Nanobody variants against a DUF7673 domain-containing protein

The target is a DUF7673 domain-containing protein from Comamonadaceae: MTAPTATEKTARTLGDPIEALVHFFILATTESHSGARVAARLLLGLYNGDRFEFDLTDLRLLDASNLRRALALLEFDARAQMEVHAWLNHIYSRSDFGMRFEHMAHKWDLKGKCRRAALDKVPTVRFGGYLVEATPCA

The starting nanobody, numbered sequentially along its chain, is: QVQLVESGGGMVQPGGSLRLSCAASGFIFRYVHFSWVRRAPGKGPEWVSTISYFGGTTNYADSVKGRFTISRDNAKNTLYLQMNSLKPEDTALYYCAALDGIGEFVHWGQGTQVTVSS

Folding the sequences together gives this model.
């Protein structure tokens, strides 16, 4: 009898879905590689599936730990008590994560029905940690 | 209502040790990155250390590396800074700060004073 491999052990234990949400939000907003793009697409799909489609084959681009996070988050959201951006509002004790999701969509040029009013609240470009001014929707 | 309350400051001689604590409430501590930041008299804020929400990644300013240790206890919603081999230049008001997902400090404590003098 052999112990499960790391992959088998990981697949059977999906982990904390709230950690997965936080991790993916940080990844999507701070990084620029293909895994970060997948994280952004997944979060936007959960945020508003009518506006943002998610290609399931993009999961193949995730490393093992992030695939586990994606599966945990998907299982959790299937029984959602709150929207993903509302969970982030709760975690950080803020009210602006809906706007942060709209800016994430802009960062990655991920087209959906743009909510211009949410974008109009973005400050003008600043050096440092401020977001760039959002491009109006077509 | 968010609160970050630092404690454990005081006066200590050079070479001494102190352990700072930061008690957090009003948000979900275990998913949040935290930093210690200090402000010396007449100076601007200086970043000291950061710990990731999962506790595995820590970073330190060069001026404190090897002497200070950041840690967290998610069960107690408490952030710590163990300060060893203290020097007069470590004299400052020490704040804990919560980070948002884009690397900005979103909540700050009131600070606890550390004074290193003979």
């Amino acid at each position: 009898m052999t112990a499960p491999t790391a992959t088998e052990k990981t697949a059977r234990t999906l982990g904390d879905p709230i950690e997965a949400l936080v991790h993916f939000f940080i990844l999507a907003t701070t990084e620029s590689h293909s895994g970060a793009r997948v994280a952004a697409r997944l979060l936007l799909g959960l945020y508003n599936g009518d506006r943002f489609e998610f290609d399931l084959t993009d999961l193949r681009l995730l490393d093992a730990s992030n695939l586990r996070r994606a599966l945990a988050l998907l299982e959790f959201d299937a029984r959602a008590q709150m929207e993903v951006h509302a969970w982030l509002n709760h975690i950080y004790s803020r009210s602006d994560f809906g706007m942060r999701f709209e800016h994430m969509a802009h960062k990655w040029d991920l087209k959906g029905k743009c909510r211009r009013a949410a974008l109009d609240k973005v400050p003008t470009v600043r050096f440092g940690g401020y977001l760039v001014e959002a491009t109006p929707c077509a | 209502q968010v609160q970050l309350v630092e404690s454990g400051g005081g006066m200590v001689q050079p070479g001494g040790s102190l352990r700072l604590s930061c008690a957090a409430s009003g948000f979900i501590f275990r998913y949040v990155h935290f930093s210690w930041v200090r402000r010396a008299p007449g100076k601007g804020p200086e970043w000291v250390s950061t710990i990731s929400y999962f506790g595995g990644t820590t970073n330190y300013a060069d001026s404190v590396k090897g002497r200070f240790t950041i840690s967290r206890d998610n069960a107690k919603n408490t952030l710590y800074l163990q300060m060893n081999s203290l020097k007069p230049e470590d004299t400052a008001l020490y704040y804990c700060a919560a980070l948002d997902g884009i690397g900005e400090f979103v909540h700050w404590g009131q600070g606890t004073q550390v004074t290193v003098s003979s």

Every structure here, and every gain, loss or unchanged result, is computed rather than measured.

We begin in the binder's CDR1 loop with isoleucine 28 to glutamine, which is predicted to impair binding relative to the starting design, our reference. Ile28 rests against the target's His90 and Ile91 and shares a backbone hydrogen bond with Ile91. The variant cannot be placed reliably, but a polar amide probably suits this partly greasy patch less well.

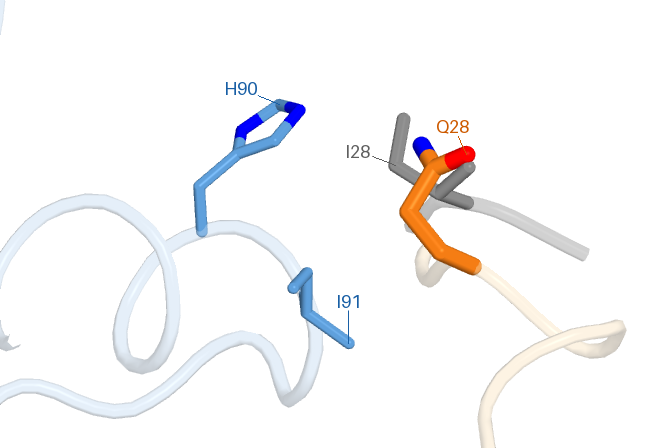
Isoleucine 28 to glutamine near target His90 and Ile91, with the old side chain gray, the new one orange and target residues blue. Here and below, any dashes link polar atoms that lie close in one sampled model; the text follows the consensus of the predictions, so the two can differ.

In CDR3, valine 106 to glutamine is predicted to be harmful. Val106 lies against the target's Arg94, and with glutamine no dependable arrangement emerges. Arginine has a hydrocarbon stem beneath its charged tip, which may favor a compact, nonpolar neighbor.

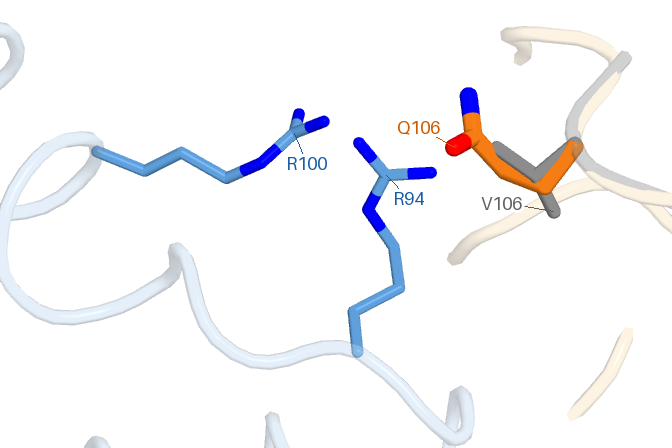
Valine 106 to glutamine, overlaid on the reference pose, with target Arg94 and Arg100.

For aspartate 100 to glutamate, also in CDR3, the predicted effect is negative. The binder's Asp100 forms a salt bridge with the target's Arg100. Glutamate keeps the charge and adds one carbon, yet the binding mode becomes uncertain, suggesting that reach matters here.

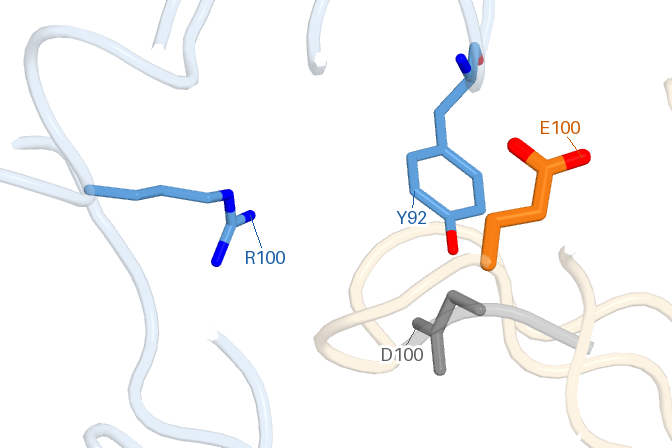
Aspartate 100 to glutamate, with target Tyr92 and Arg100.

Back in CDR1, tyrosine 31 to aspartate is predicted to impair binding. Tyr31 hydrogen-bonds to the target's Asp16 and also covers its Ile18, Glu19, Val22 and Ile91. We have no trustworthy pose for the variant, but aspartate would cover much less surface and bring negative charge toward two acidic residues.

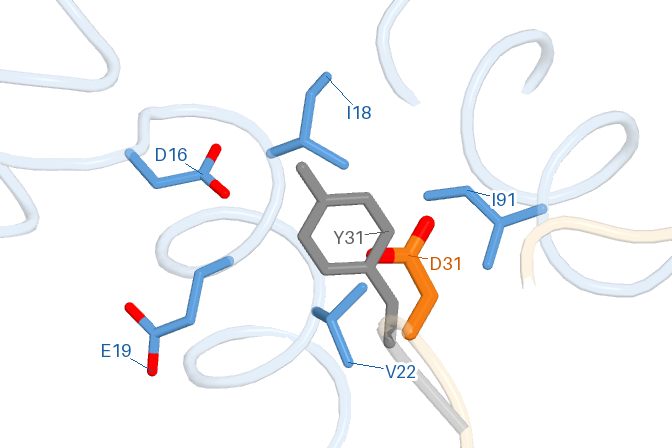
Tyrosine 31 to aspartate, overlaid on the reference pose, with target Asp16, Ile18, Glu19, Val22 and Ile91.

The next round changes phenylalanine 27 to tyrosine in the same loop, and it is predicted to be harmful. Phe27 only grazes the target's Ile91, Tyr92 and Ser93, and the variant's placement is unclear. These contacts do not explain why one added hydroxyl matters.

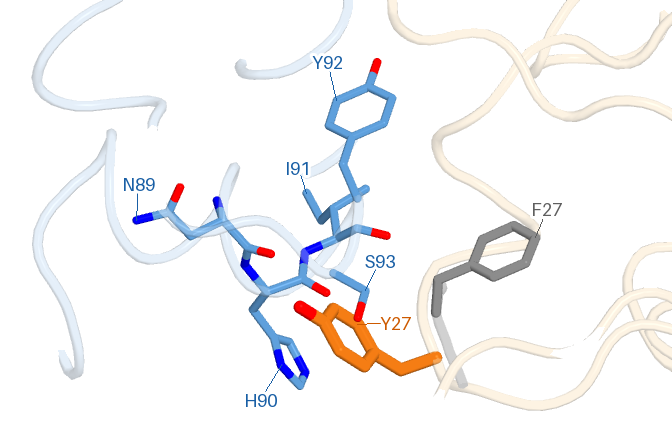
Phenylalanine 27 to tyrosine, overlaid on the reference pose, with target Ile91, Tyr92 and Ser93.

Glycine 101 to glutamine, in CDR3, has a negative predicted effect. The Gly101 backbone hydrogen-bonds to the target's Thr29, whereas the variant finds no convincing fit. A long polar side chain may be hard to accommodate at this spot. The starting design is still the reference.

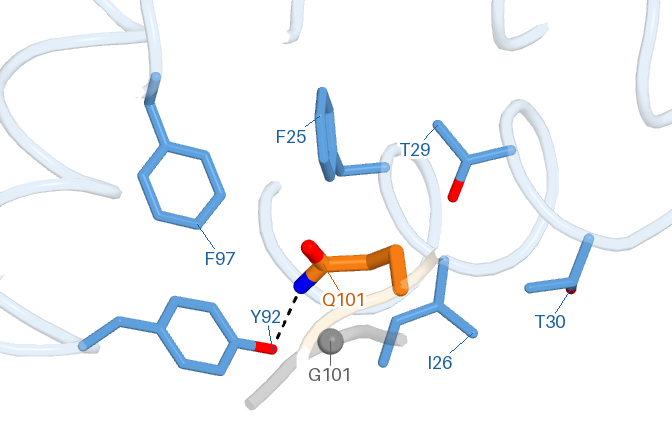
Glycine 101 to glutamine, with target Phe25, Ile26, Thr29 and Tyr92.

One position along, isoleucine 102 to glutamine is predicted to improve binding greatly. Ile102 leans on the target's Thr29. Gln102 keeps that contact, adds the target's Phe25 and hydrogen-bonds to its Arg100, although the binder's Tyr53 loses a hydrogen bond to target His23. The likely advantage is a side chain that can both pack and offer arginine a polar partner. This variant becomes the reference.

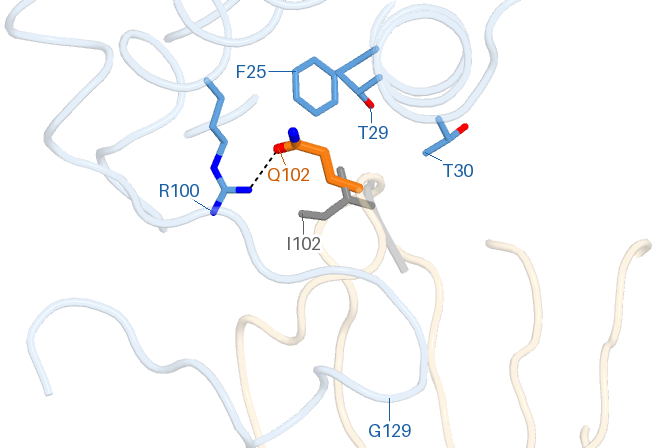
Isoleucine 102 to glutamine, with target Phe25, Thr29 and Arg100.

On that background, aspartate 100 to tryptophan is predicted to be very harmful. Asp100 both touches and forms a salt bridge with the target's Arg100, and the tryptophan variant has no reliable placement. A bulky neutral ring cannot supply that charge pair. Together with the glutamate result, this points to a need for a short acid.

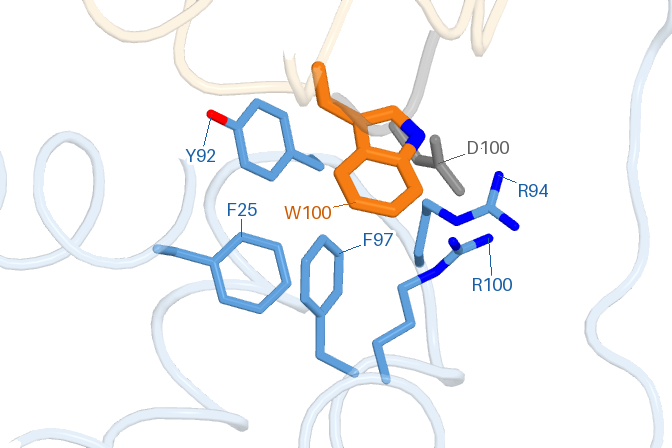
Aspartate 100 to tryptophan, with target Tyr92, Arg94, Phe97 and Arg100.

With tyrosine 31 to phenylalanine, the predicted effect is strongly negative. The ring still meets the target's Ile18, Glu19, Val22 and Ile91, but loses both its contact and its hydrogen bond with Asp16. The binder shifts, gaining contacts with target Tyr92, while its His33 lets go of target Ile26 and its Tyr53 of target Glu19. The hydroxyl therefore seems to help position the whole interface.

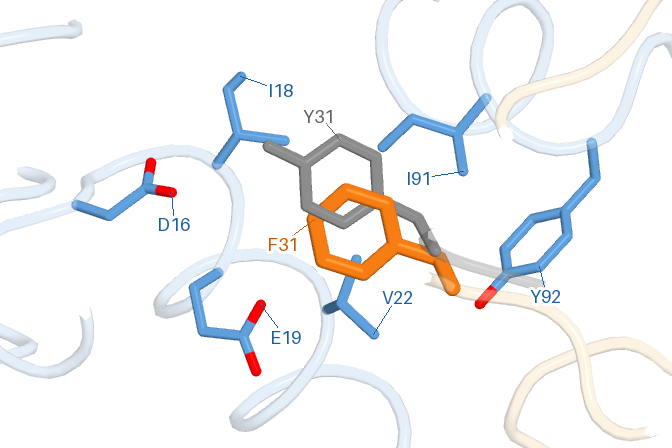
Tyrosine 31 to phenylalanine, with target Asp16, Glu19, Val22 and Tyr92.

Histidine 107 to glutamine, at the end of CDR3, is predicted to be harmless, with no real gain. His107 hydrogen-bonds to the backbone of the target's Tyr92, while Gln107 makes no lasting contact. As the pose moves, the binder's Tyr31 gains hydrogen bonds with target Glu19 and Tyr92, and its Tyr53 loses one with Glu19. These and other exchanges may roughly cancel. The reference keeps histidine.

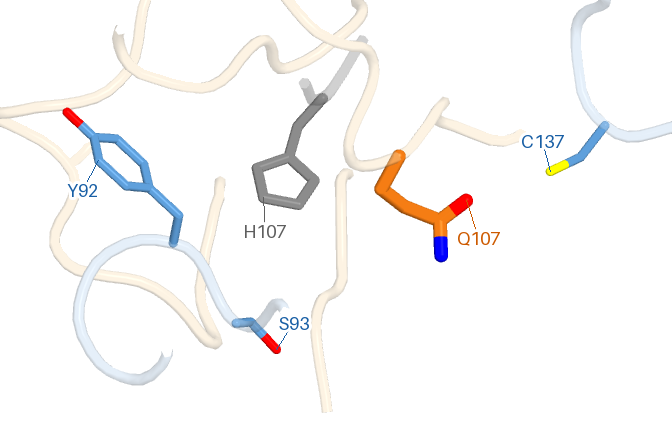
Histidine 107 to glutamine, with target Tyr92 and Ser93.

Now take glycine 101 to proline, which is predicted to be helpful. In the current reference, Gly101 only brushes the target. Pro101 nestles against the target's Phe25, Ile26, Tyr92 and Phe97. Elsewhere, the backbone of binder Tyr31 gains a hydrogen bond to Tyr92, and binder His33 loses contact with Ile26. A compact nonpolar ring plausibly fills this aromatic patch better than glutamine could, and it may also stiffen the loop. We carry proline forward alongside Gln102.

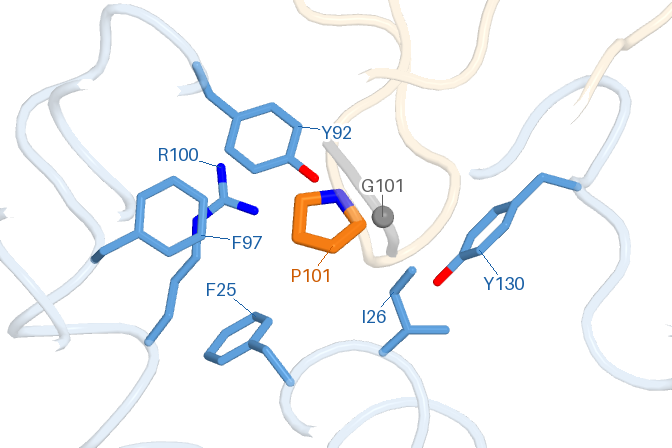
Glycine 101 to proline, with target Phe25, Ile26, Tyr92 and Phe97.

In CDR2, tyrosine 53 to arginine is predicted to leave binding about the same. Tyr53 hydrogen-bonds to the target's Glu19 and lies across its Glu19, Val22 and Ile26. In a shifted pose, Arg53 gives up Ile26, keeps the other two and forms a salt bridge with Glu19. The charge pair may make up for the lost packing. Tyrosine stays in the reference.

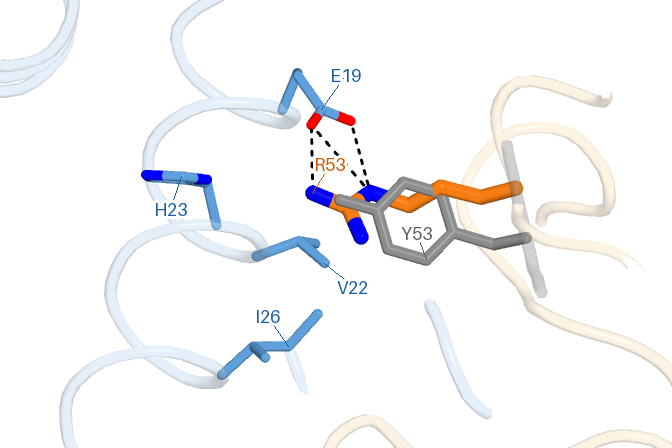
Tyrosine 53 to arginine, with target Glu19, Val22 and Ile26.

Phenylalanine 34 to methionine, in CDR1, has a positive predicted effect. Neither residue holds a contact with the target. The pose adjusts, and binder His33 regains target Ile26. Meanwhile the binder loses the salt bridge from its Arg30 to Asp16, the backbone hydrogen bond from its Tyr31 to Tyr92, and the packing of its Gln102 against Phe25. The contacts do not explain the gain, though altered packing inside the nanobody might. Met34 joins the reference.

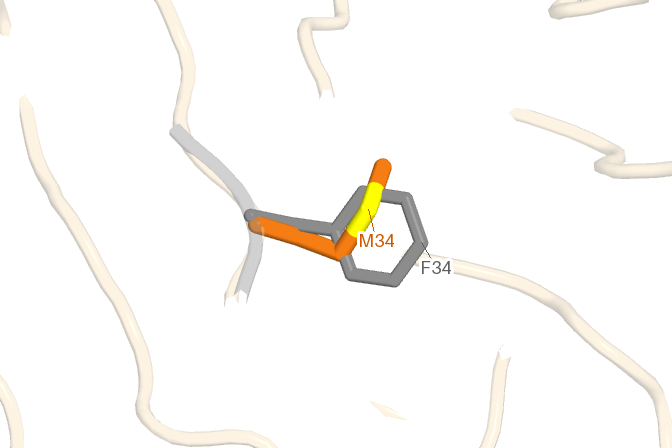
Phenylalanine 34 to methionine, with the old binder overlaid on the new pose and no target residue near enough to draw.

Tyrosine 53 to isoleucine is predicted to impair binding severely. The binder shifts, and Ile53 still touches the target's Glu19 but loses the hydrogen bond to it, along with contact with target Val22 and Ile26. Arginine also gives up Ile26, with no overall penalty, so what seems to count is reaching Val22 while offering Glu19 a polar partner.

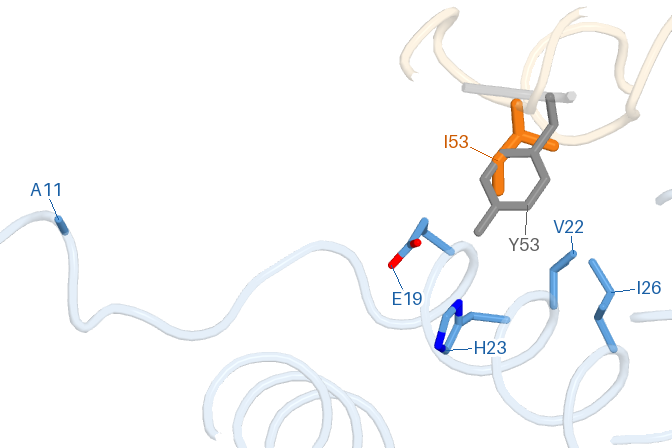
Tyrosine 53 to isoleucine, with target Glu19, Val22 and Ile26.

For glutamine 102 to glutamate, the predicted effect is neutral. Gln102 now touches the target's Thr29 and Val125 and hydrogen-bonds to its Arg100. Glu102 keeps Thr29 and forms a salt bridge with Arg100, but loses Val125, and in the shifted pose binder Ile28 leaves target His90. Either polar partner for the arginine appears to serve, and the reference retains glutamine.

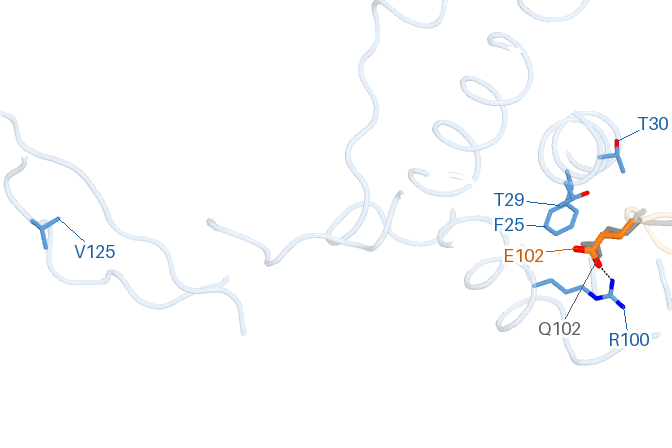
Glutamine 102 to glutamate, with target Thr29, Arg100 and Val125.

Glycine 56 to glutamate, in CDR2, is predicted to make little difference. Gly56 has no stable partner on the target, while Glu56 touches its Lys9 as the pose moves. No salt bridge appears despite the opposite charges, and this loop contact may be too peripheral to matter. The edit is not kept.

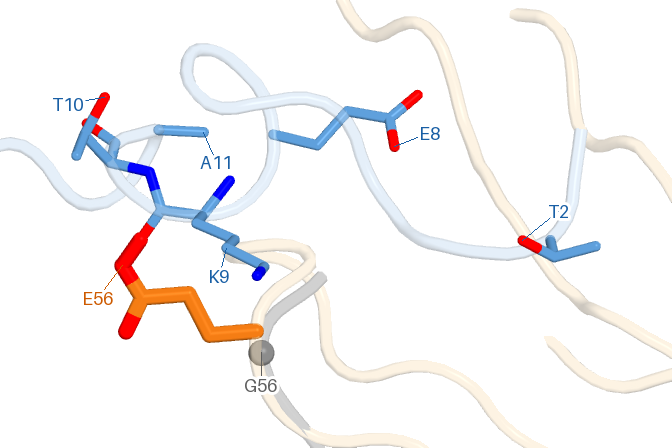
Glycine 56 to glutamate, with target Glu8, Lys9 and Thr10.

The best design of the series combines isoleucine 102 to glutamine, glycine 101 to proline and phenylalanine 34 to methionine. Its interface is modelled with confidence, and it is predicted to bind far better than the start.

Its sequence is: QVQLVESGGGMVQPGGSLRLSCAASGFIFRYVHMSWVRRAPGKGPEWVSTISYFGGTTNYADSVKGRFTISRDNAKNTLYLQMNSLKPEDTALYYCAALDPQGEFVHWGQGTQVTVSS

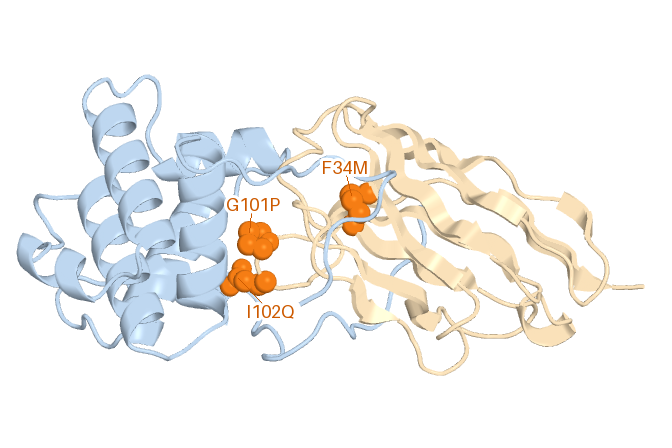
The final complex, with the target pale blue, the binder pale orange and side chains that differ from the start as orange spheres.

So what does this target want from a binder? In CDR1, the predictions favor a nonpolar Ile28 against the target's His90 and Ile91, and Tyr31 with both its ring and its hydroxyl for target Asp16. They also prefer Phe27 and Met34, for reasons the contacts leave open. In CDR2, they favor a long hydrogen-bond donor at position 53, tyrosine or arginine, that reaches the target's Glu19 and Val22.

In CDR3, they favor a short acid at 100 and glutamine or glutamate at 102, both engaging the target's Arg100, with proline between them on the aromatic patch and valine at 106 against target Arg94. Binder positions 56 and 107 tolerate the one replacement tried at each. The predictions argue against glutamine at 28, 101 or 106, tyrosine at 27, a larger residue at 100, isoleucine at 53, and giving up the tyrosine at 31.